# Replacements in an antibody Fv against a PASTA domain-containing protein

The target was a PASTA domain-containing protein from Amycolatopsis: MAKDNVSRKLNYGGSRQPVPKLVGLTAESALAASARAGVPVVAAGPGDDPRPLLAEHGTVVRQHPEAGHPLGLSNWVMVWTEQNGASEQEAPRVEGSE

The starting Fv, with heavy and light chains each numbered sequentially: VH: EVQLVQSGAEVKKPGESLRISCKGSGYSITFSNTTWVRQMPGKGLEWMGRIYPYNSETNYSPSFQGHVTISADKSISTAYLQWSSLKASDTAMYYCARLLDTEQGLKQYWGQGTLVTVSS VL: DIQMTQSPSSLSASVGDRVTITCRASQSIGSYLNWYQQKPGKAPKLLIYAASTLQSGVPSRFSGSGSGTDFTLTISSLQPEDFATYYCQQIYNPPSLTFGQGTKVEIK

A model of the two together, with the target as the first chain:
């Protein structure tokens, strides 16, 4: 029942370990949390290309997959980070996404 | 542009070794699985195995475990499929693939294929 | 390993026909099933993932349904460019992500 609610996003070719909660953490803390969980974390690059997450990238504002969900075929959790408004290129320009 | 480019066709004899390659461009292969798929002449697709280059984690189909080696060199964005001793039954087309489960859906990238012919 | 059995192995149909291809898993795989199209001499192309989600850029005449063990790919109105072989693949039980044996669709 509850598993069927998330099946659209899941393609297994890797670990089924639950994704940790990273939203709200600094990149440094997210790296540490991901290491403790054994779940790789990557930063979102242009076109959602996975890039190294670096400690200086700021605060995690969004992640995929969501916390508690299993990993997908990509075998990592991707995060989007923001610094004090200076890195707004990736910030949503449209609230609520159309 | 994201591409997977495979090494060229090979003609070998039984017992010879071989390594074929799959080079990614337009993305880092470090953080994505590279999958190998075999297709014997006139036959269907067979999943062989995959590698996650970040930590070299590898999984093999039981049918290929011990017969092939999958590896990667992150510094040149290249994954490899390797035989230490080819058999005639290894004659096939070999594809590499990258499938990503992203927030915006599944993205797919396939190499063009490498034909391997093993005959005496 | 999870065995994937496709039916039929081949079929011939006319442009405009509704075509149905089935795939059965030897055990429940939930909705963890992909469908691929492969044309001669080309790499496979993903059509549908998660049993029913249409990949971006794939024509809407393609659809997928099913969960558990029984899955169906439907082409609502066959076109000349749909001549190809179709494969299902279970993506439920790593590391072995088994393909079905394929279904060849020929246009009359």
């Amino acid at each position: 029942m509850a598993k069927d609610n998330v099946s659209r996003k899941l393609n297994y070719g890797g670990s089924r370990q639950p994704v940790p909660k990273l939203v709200g953490l600094t990149a440094e803390s997210a790296l540490a949390a991901s290491a403790r969980a054994g779940v790789p974390v990557v930063a979102a690059g242009p076109g959602d290309d996975p890039r190294p997450l670096l400690a200086e990238h700021g605060t995690v504002v969004r992640q995929h997959p969501e916390a508690g969900h299993p990993l997908g075929l990509s075998n990592w959790v991707m995060v989007w980070t923001e610094q004090n408004g200076a890195s707004e290129q990736e910030a949503p320009r449209v609230e609520g996404s159309e | 542009e994201v591409q997977l480019v495979q090494s060229g066709a090979e003609v070998k004899k039984p017992g010879e070794s071989l390594r074929i390659s799959c080079k990614g461009s337009g993305y880092s292969i470090t953080f994505s699985n590279t999958t190998w798929v075999r297709q014997m002449p006139g036959k269907g697709l067979e999943w062989m195995g995959r590698i996650y280059p970040y930590n070299s984690e590898t999984n093999y189909s039981p049918s290929f475990q011990g017969h092939v080696t999958i590896s990667a060199d992150k510094s040149i964005s290249t994954a490899y499929l390797q035989w230490s001793s080819l058999k005639a039954s290894d004659t096939a087309m070999y594809y590499c693939a990258r499938l990503l489960d992203t927030e915006q859906g599944l993205k797919q990238y396939w190499g063009q294929g490498t034909l391997v012919t093993v005959s005496s | 390993d999870i065995q994937m059995t496709q039916s039929p192995s081949s079929l011939s149909a006319s442009v405009g026909d509704r075509v149905t291809i089935t795939c059965r898993a030897s055990q429940s795989i939930g909705s963890y099933l992909n469908w691929y199209q492969q044309k001669p001499g080309k790499a496979p192309k993903l059509l549908i993932y998660a049993a029913s989600t249409l990949q971006s850029g794939v024509p809407s005449r393609f659809s997928g349904s099913g969960s558990g063990t029984d899955f169906t790919l439907t082409i609502s109105s066959l076109q000349p460019e749909d001549f190809a072989t179709y494969y299902c693949q279970q993506i439920y039980n790593p590391p072995s992500l088994t393909f079905g044996q394929g279904t060849k669709v020929e246009i009359k």

Structures and outcomes alike came from computational prediction, and none was measured.

1. The first mutant combined heavy F31D and L99I with light I91L. Heavy Phe31 had lain against target Val42, Pro50, Arg51 and Pro52, and heavy Leu99 against target Leu73, while light Ile91 had no consistent partner. Computed binding went down, and the starting design remained the baseline. No reliable pose emerged. Putting a charge on a largely nonpolar patch was a plausible cause, though the three effects could not be separated.

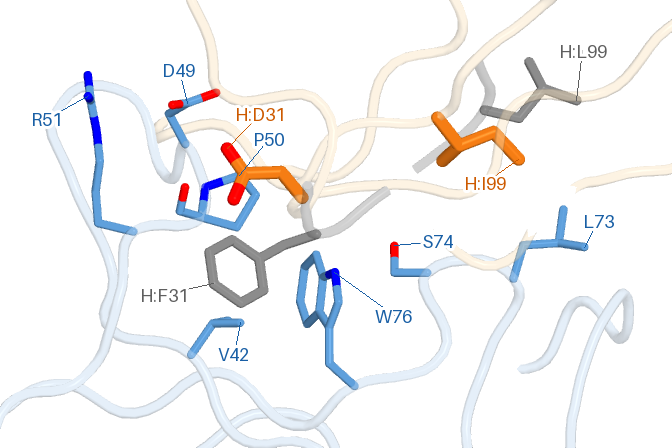
Heavy F31D and L99I overlaid on the earlier pose near target Val42, Pro50 and Leu73, with old side chains gray, new ones orange and target residues blue. Dashes in these pictures mark polar contacts in a single prediction; some don't hold up in repeat predictions, and the text doesn't count them.

2. Light A50W put a large aromatic ring where alanine had made no regular contact. Computed binding rose, and this mutant became the baseline. The tryptophan found no steady partner either, so its contacts did not explain the gain, which may have come through an accompanying shift in pose.

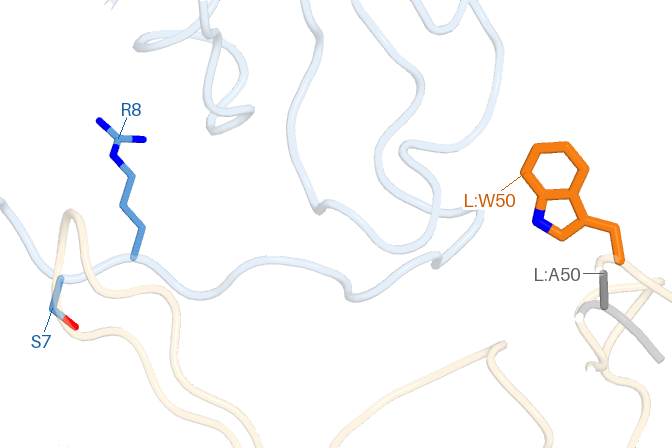
Light A50W with target Ser7 and Arg8.

3. Heavy D101N neutralized an aspartate that had hydrogen-bonded to target His64 and, through its backbone, to target Ser74. Computed binding fell sharply, and the replacement was dropped. The complex could not be modelled with confidence. Since asparagine is nearly the same shape, the carboxylate itself probably mattered.

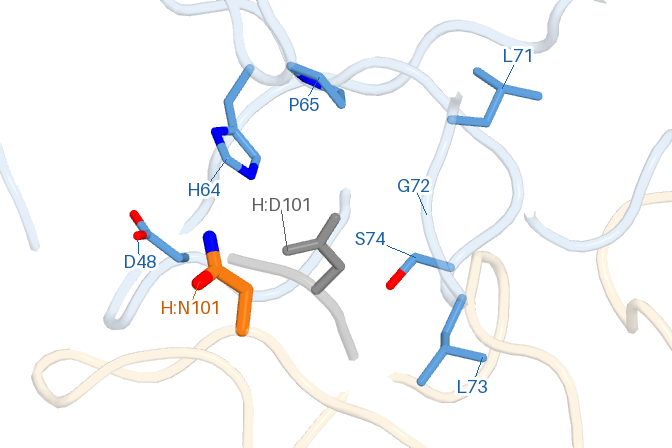
Heavy D101N overlaid on the earlier pose near target His64, Leu73 and Ser74.

4. Heavy F31H, T102G and L106M came together. Phe31 had covered the target's Val42 patch, Thr102 had touched target Asp48 and His64, and Leu106 had rested on target Leu73. Computed binding dropped below the baseline. In a shifted pose, methionine still met Leu73, but histidine retained only target Pro50 and Pro52, and glycine hardly reached its neighbors. A more polar ring and a looser loop may have outweighed new light-chain contacts.

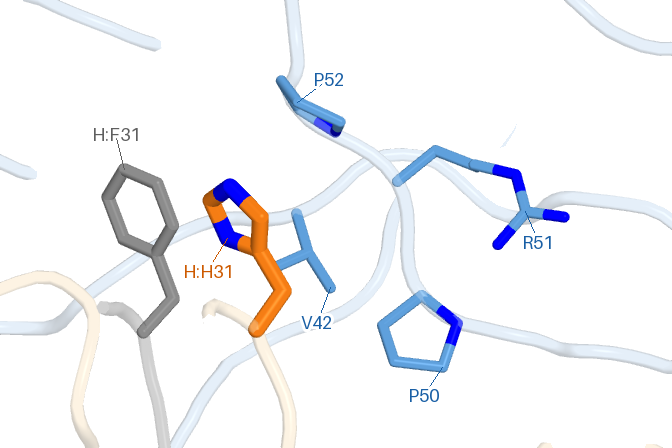
Heavy F31H with target Val42, Pro50, Arg51 and Pro52.

5. Heavy L100I moved the branch point of a side chain that had only grazed target Pro50, Ser74 and Trp76. This lowered computed binding, so leucine stayed. Isoleucine did settle against Trp76, but the pose moved and heavy Arg98 lost its salt bridge to target Asp49. Branching next to the backbone may have suited this CDR-H3 loop less well.

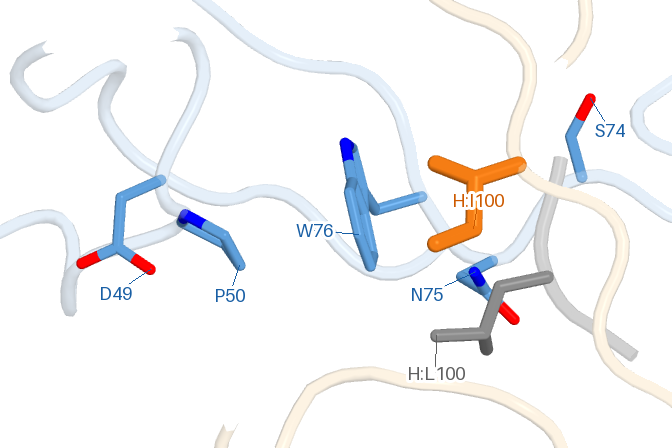
Heavy L100I with target Asp49, Pro50 and Trp76.

6. Heavy Y54V shortened a CDR-H2 residue with no persistent target contact. Computed binding went down, and tyrosine was retained. With no dependable model of the mutant, contacts offered no explanation.

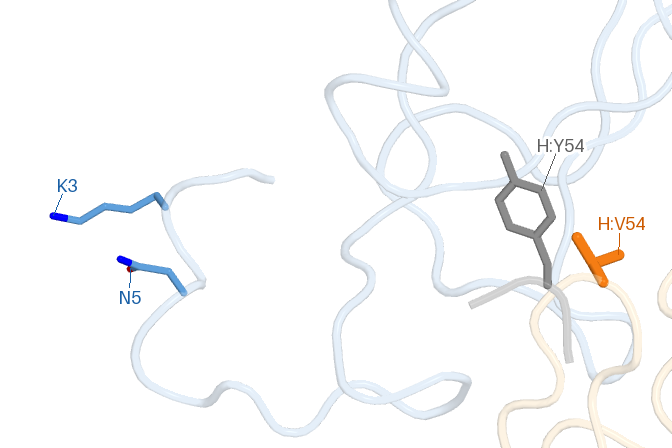
Heavy Y54V with target Lys3 and Asn5.

7. Heavy T102S was paired with light P94T. The old threonine had leaned on target Asp48 and bonded through its backbone to target His64, while the proline had touched target Tyr12. Computed binding went up, and both replacements entered the baseline. Heavy Ser102 added a hydrogen bond to Asp48, and light Thr94 stayed on Tyr12. As the pose adjusted, heavy Asp101 exchanged its bond to His64 for one to the target's Leu73 backbone. A less crowded hydroxyl may have reached Asp48 more easily, although neither replacement was tested alone.

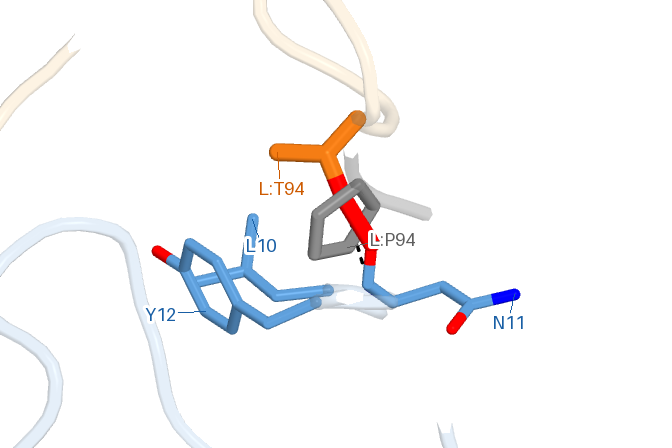
Light P94T with target Leu10, Asn11 and Tyr12.

8. This mutant carried heavy N33H, L100F and E103D. Asn33 had bonded to the target backbone at Leu73 and Ser74, Leu100 had touched target Trp76, and Glu103 had formed a salt bridge with target Arg62 beside His64. A large fall in computed binding ruled it out. Aspartate preserved the bridge and phenylalanine added target Pro50, but histidine lost the Leu73 bond and heavy Phe31 left target Val42. The bulkier rings may have displaced a close fit.

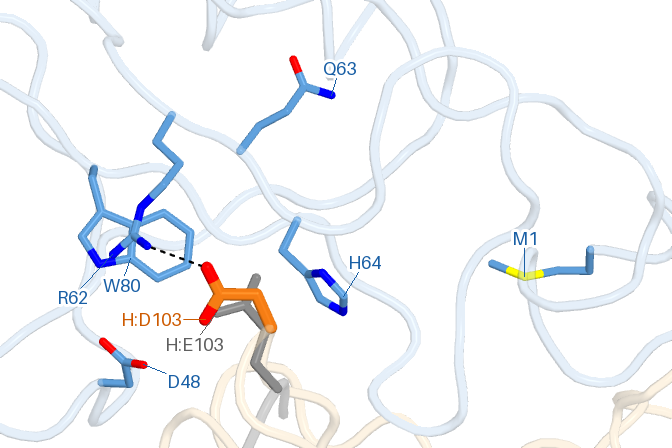
Heavy E103D with target Asp48, Arg62, His64 and Trp80.

9. Heavy F31Y and L100P were combined with light Y32H. The original residues had contacted the target's Val42 patch, Trp76 and Arg8, respectively. Computed binding dropped steeply, leaving the baseline as it was. There was no trustworthy pose to inspect. Proline could have distorted CDR-H3, but either aromatic replacement might also have contributed.

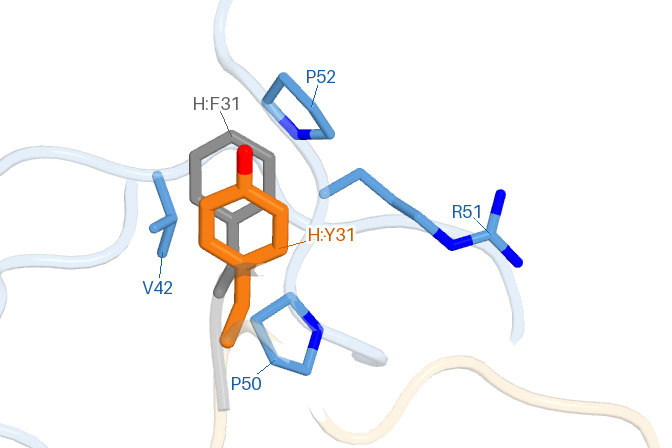
Heavy F31Y with target Val42, Pro50, Arg51 and Pro52.

10. Heavy D101G came with light S52D and T53M. Heavy Asp101 had made a salt bridge to target Arg8 and hydrogen bonds to target Leu73 and Ser74. Light Thr53 had touched target Lys3, and light Ser52 had no stable contact. Computed binding ended far below the baseline, and the mutant could not be placed reliably. Together with D101N, this suggested a need for the carboxylate, without clearing the light-chain replacements.

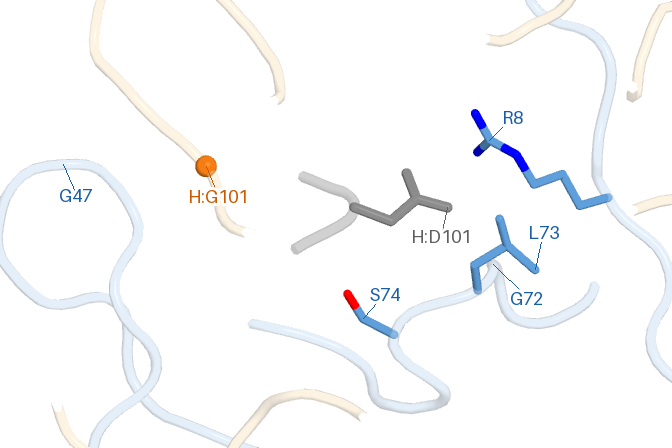
Heavy D101G overlaid on the earlier pose near target Arg8, Leu73 and Ser74.

11. Light W50A restored alanine where tryptophan had only brushed target Arg8. Computed binding declined, so tryptophan stayed. Alanine made no lasting contact, and heavy Asn33 lost its bond to the target's Ser74 backbone, though heavy Arg50 gained one to that of Tyr12. The ring seemed to help indirectly, perhaps by supporting neighboring loops.

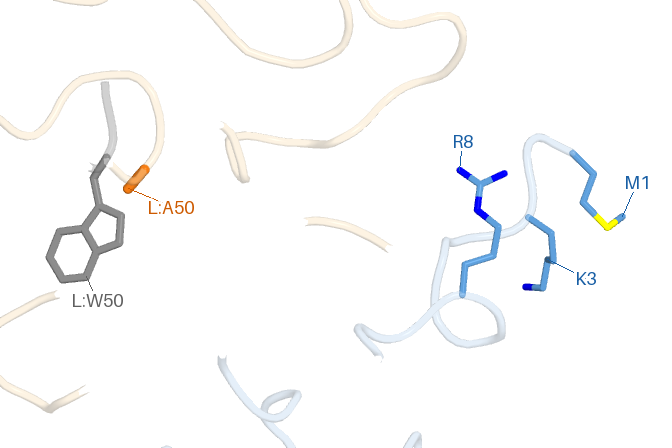
Light W50A with target Met1, Lys3 and Arg8.

12. Heavy Y52F removed the hydroxyl from a ring that had sat against target Pro40 and Trp76. Computed binding increased, making this the baseline. Phenylalanine held both contacts and added target Asn75, while heavy Tyr54 now reached Pro40. Without the hydroxyl, the ring probably seated more snugly on this partly nonpolar surface.

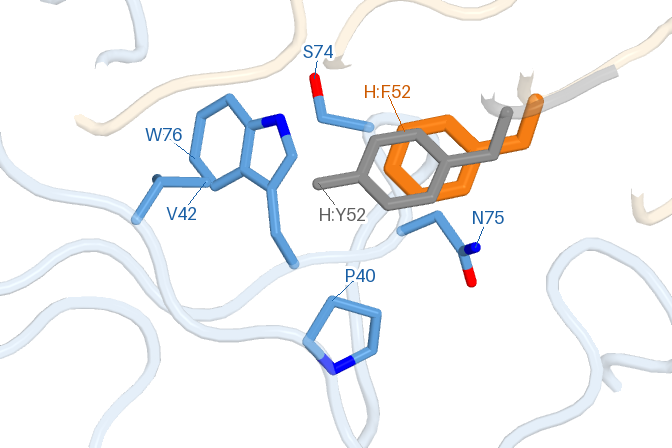
Heavy Y52F with target Pro40, Asn75 and Trp76.

13. Heavy L99I reappeared, this time with light S31D and P95E. Heavy Leu99 had touched target Leu73, light Ser31 had hydrogen-bonded to target Asp4, and light Pro95 had lacked a regular partner. Computed binding climbed, and all three were carried forward. Isoleucine stayed on Leu73, light Asp31 lost contact, and light Glu95 met target Ser15. In the shifted pose, heavy Asp101 bonded to target Tyr12 and light Tyr32 to the target's Asn11 backbone. Closer engagement of this N-terminal loop may explain the gain, but no single replacement could be credited.

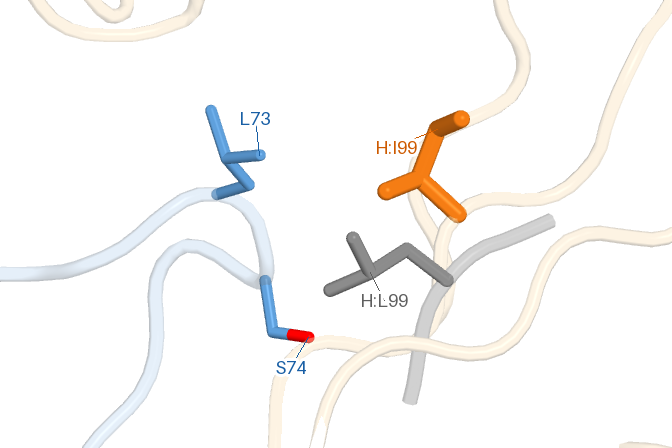
Heavy L99I with target Leu73 and Ser74.

14. Heavy F52I accompanied light W50A and T94N. On the target, the phenylalanine had contacted Pro40, Asn75 and Trp76, the tryptophan Arg8 and Tyr12, and the threonine Tyr12 and Leu73. Computed binding went down markedly, and the baseline stood. Isoleucine reached only Asn75, alanine had no steady partner, and asparagine made only glancing contacts. Losing aromatic surface from both chains probably accounted for much of the fall.

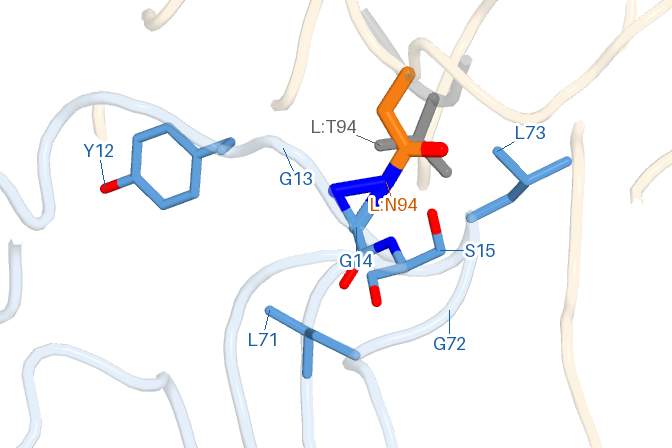
Light T94N with target Tyr12, Gly14, Ser15 and Leu73.

15. Heavy F31L, N33Y and E103I were made together. Phe31 had covered target Val42, Pro50 and Pro52, Asn33 had bonded to the target's Leu73 and Ser74 backbone, and Glu103 had engaged target Ser7, Arg62 and His64. The result was much lower computed binding, and none was kept. Leucine still covered the patch, but tyrosine traded the backbone bonds for a bond to target Asn75, and isoleucine lost Ser7 and the Arg62 salt bridge. New packing apparently could not make up for the lost polar interactions.

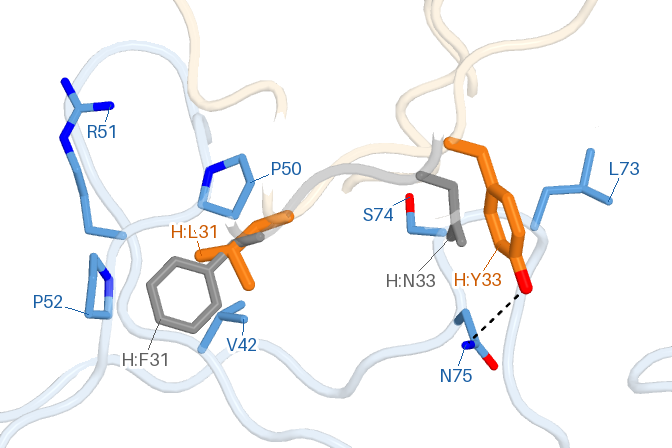
Heavy F31L and N33Y with target Val42, Pro50, Ser74 and Asn75.

16. Heavy E57M and E103S removed two carboxylates, the first hydrogen-bonded to target Asn75 and the second salt-bridged to target Arg62. Computed binding fell relative to the baseline. Methionine lay against Asn75 without bonding, serine hydrogen-bonded to target Asp48 and Arg62, and the light chain lost bonds to target Asn11 and Tyr12. Neutral contacts were probably an incomplete substitute at one or both positions.

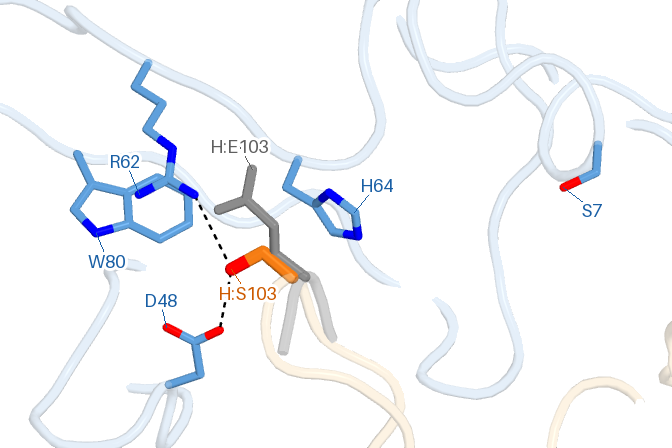
Heavy E103S with target Ser7, Asp48, Arg62 and His64.

The best design was mutant 13, with computed binding far above the start. It carried heavy Y52F, L99I and T102S and light S31D, A50W, P94T and P95E: VH: EVQLVQSGAEVKKPGESLRISCKGSGYSITFSNTTWVRQMPGKGLEWMGRIFPYNSETNYSPSFQGHVTISADKSISTAYLQWSSLKASDTAMYYCARILDSEQGLKQYWGQGTLVTVSS VL: DIQMTQSPSSLSASVGDRVTITCRASQSIGDYLNWYQQKPGKAPKLLIYWASTLQSGVPSRFSGSGSGTDFTLTISSLQPEDFATYYCQQIYNTESLTFGQGTKVEIK

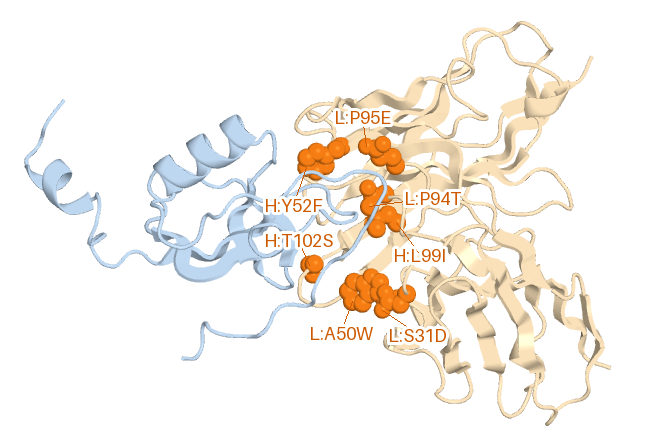
The final complex, with the target pale blue, the binder pale orange and side chains that differ from the start as orange spheres.

The predictions favored nonpolar cover for the target's hydrophobic surfaces: heavy Phe31 on target Val42, Pro50 and Pro52, heavy Phe52 and Leu100 on target Trp76, and aliphatic side chains at heavy 99 and 106 and light 91 and 97 around target Leu73. Single replacements also supported the rings of light Trp50 and heavy Tyr54, even when these showed little direct contact.

Among polar residues, the clearest predicted preference was for aspartate at heavy 101. Combined replacements pointed less firmly to heavy Asn33 against the target backbone, heavy Ser102 beside target Asp48, and heavy Glu57 and Glu103 facing target Asn75 and Arg62. The predictions argued against neutralizing heavy 101, placing isoleucine at heavy 100 or cutting back those rings and, more tentatively, against bulk at heavy 33 or polar side chains at heavy 31.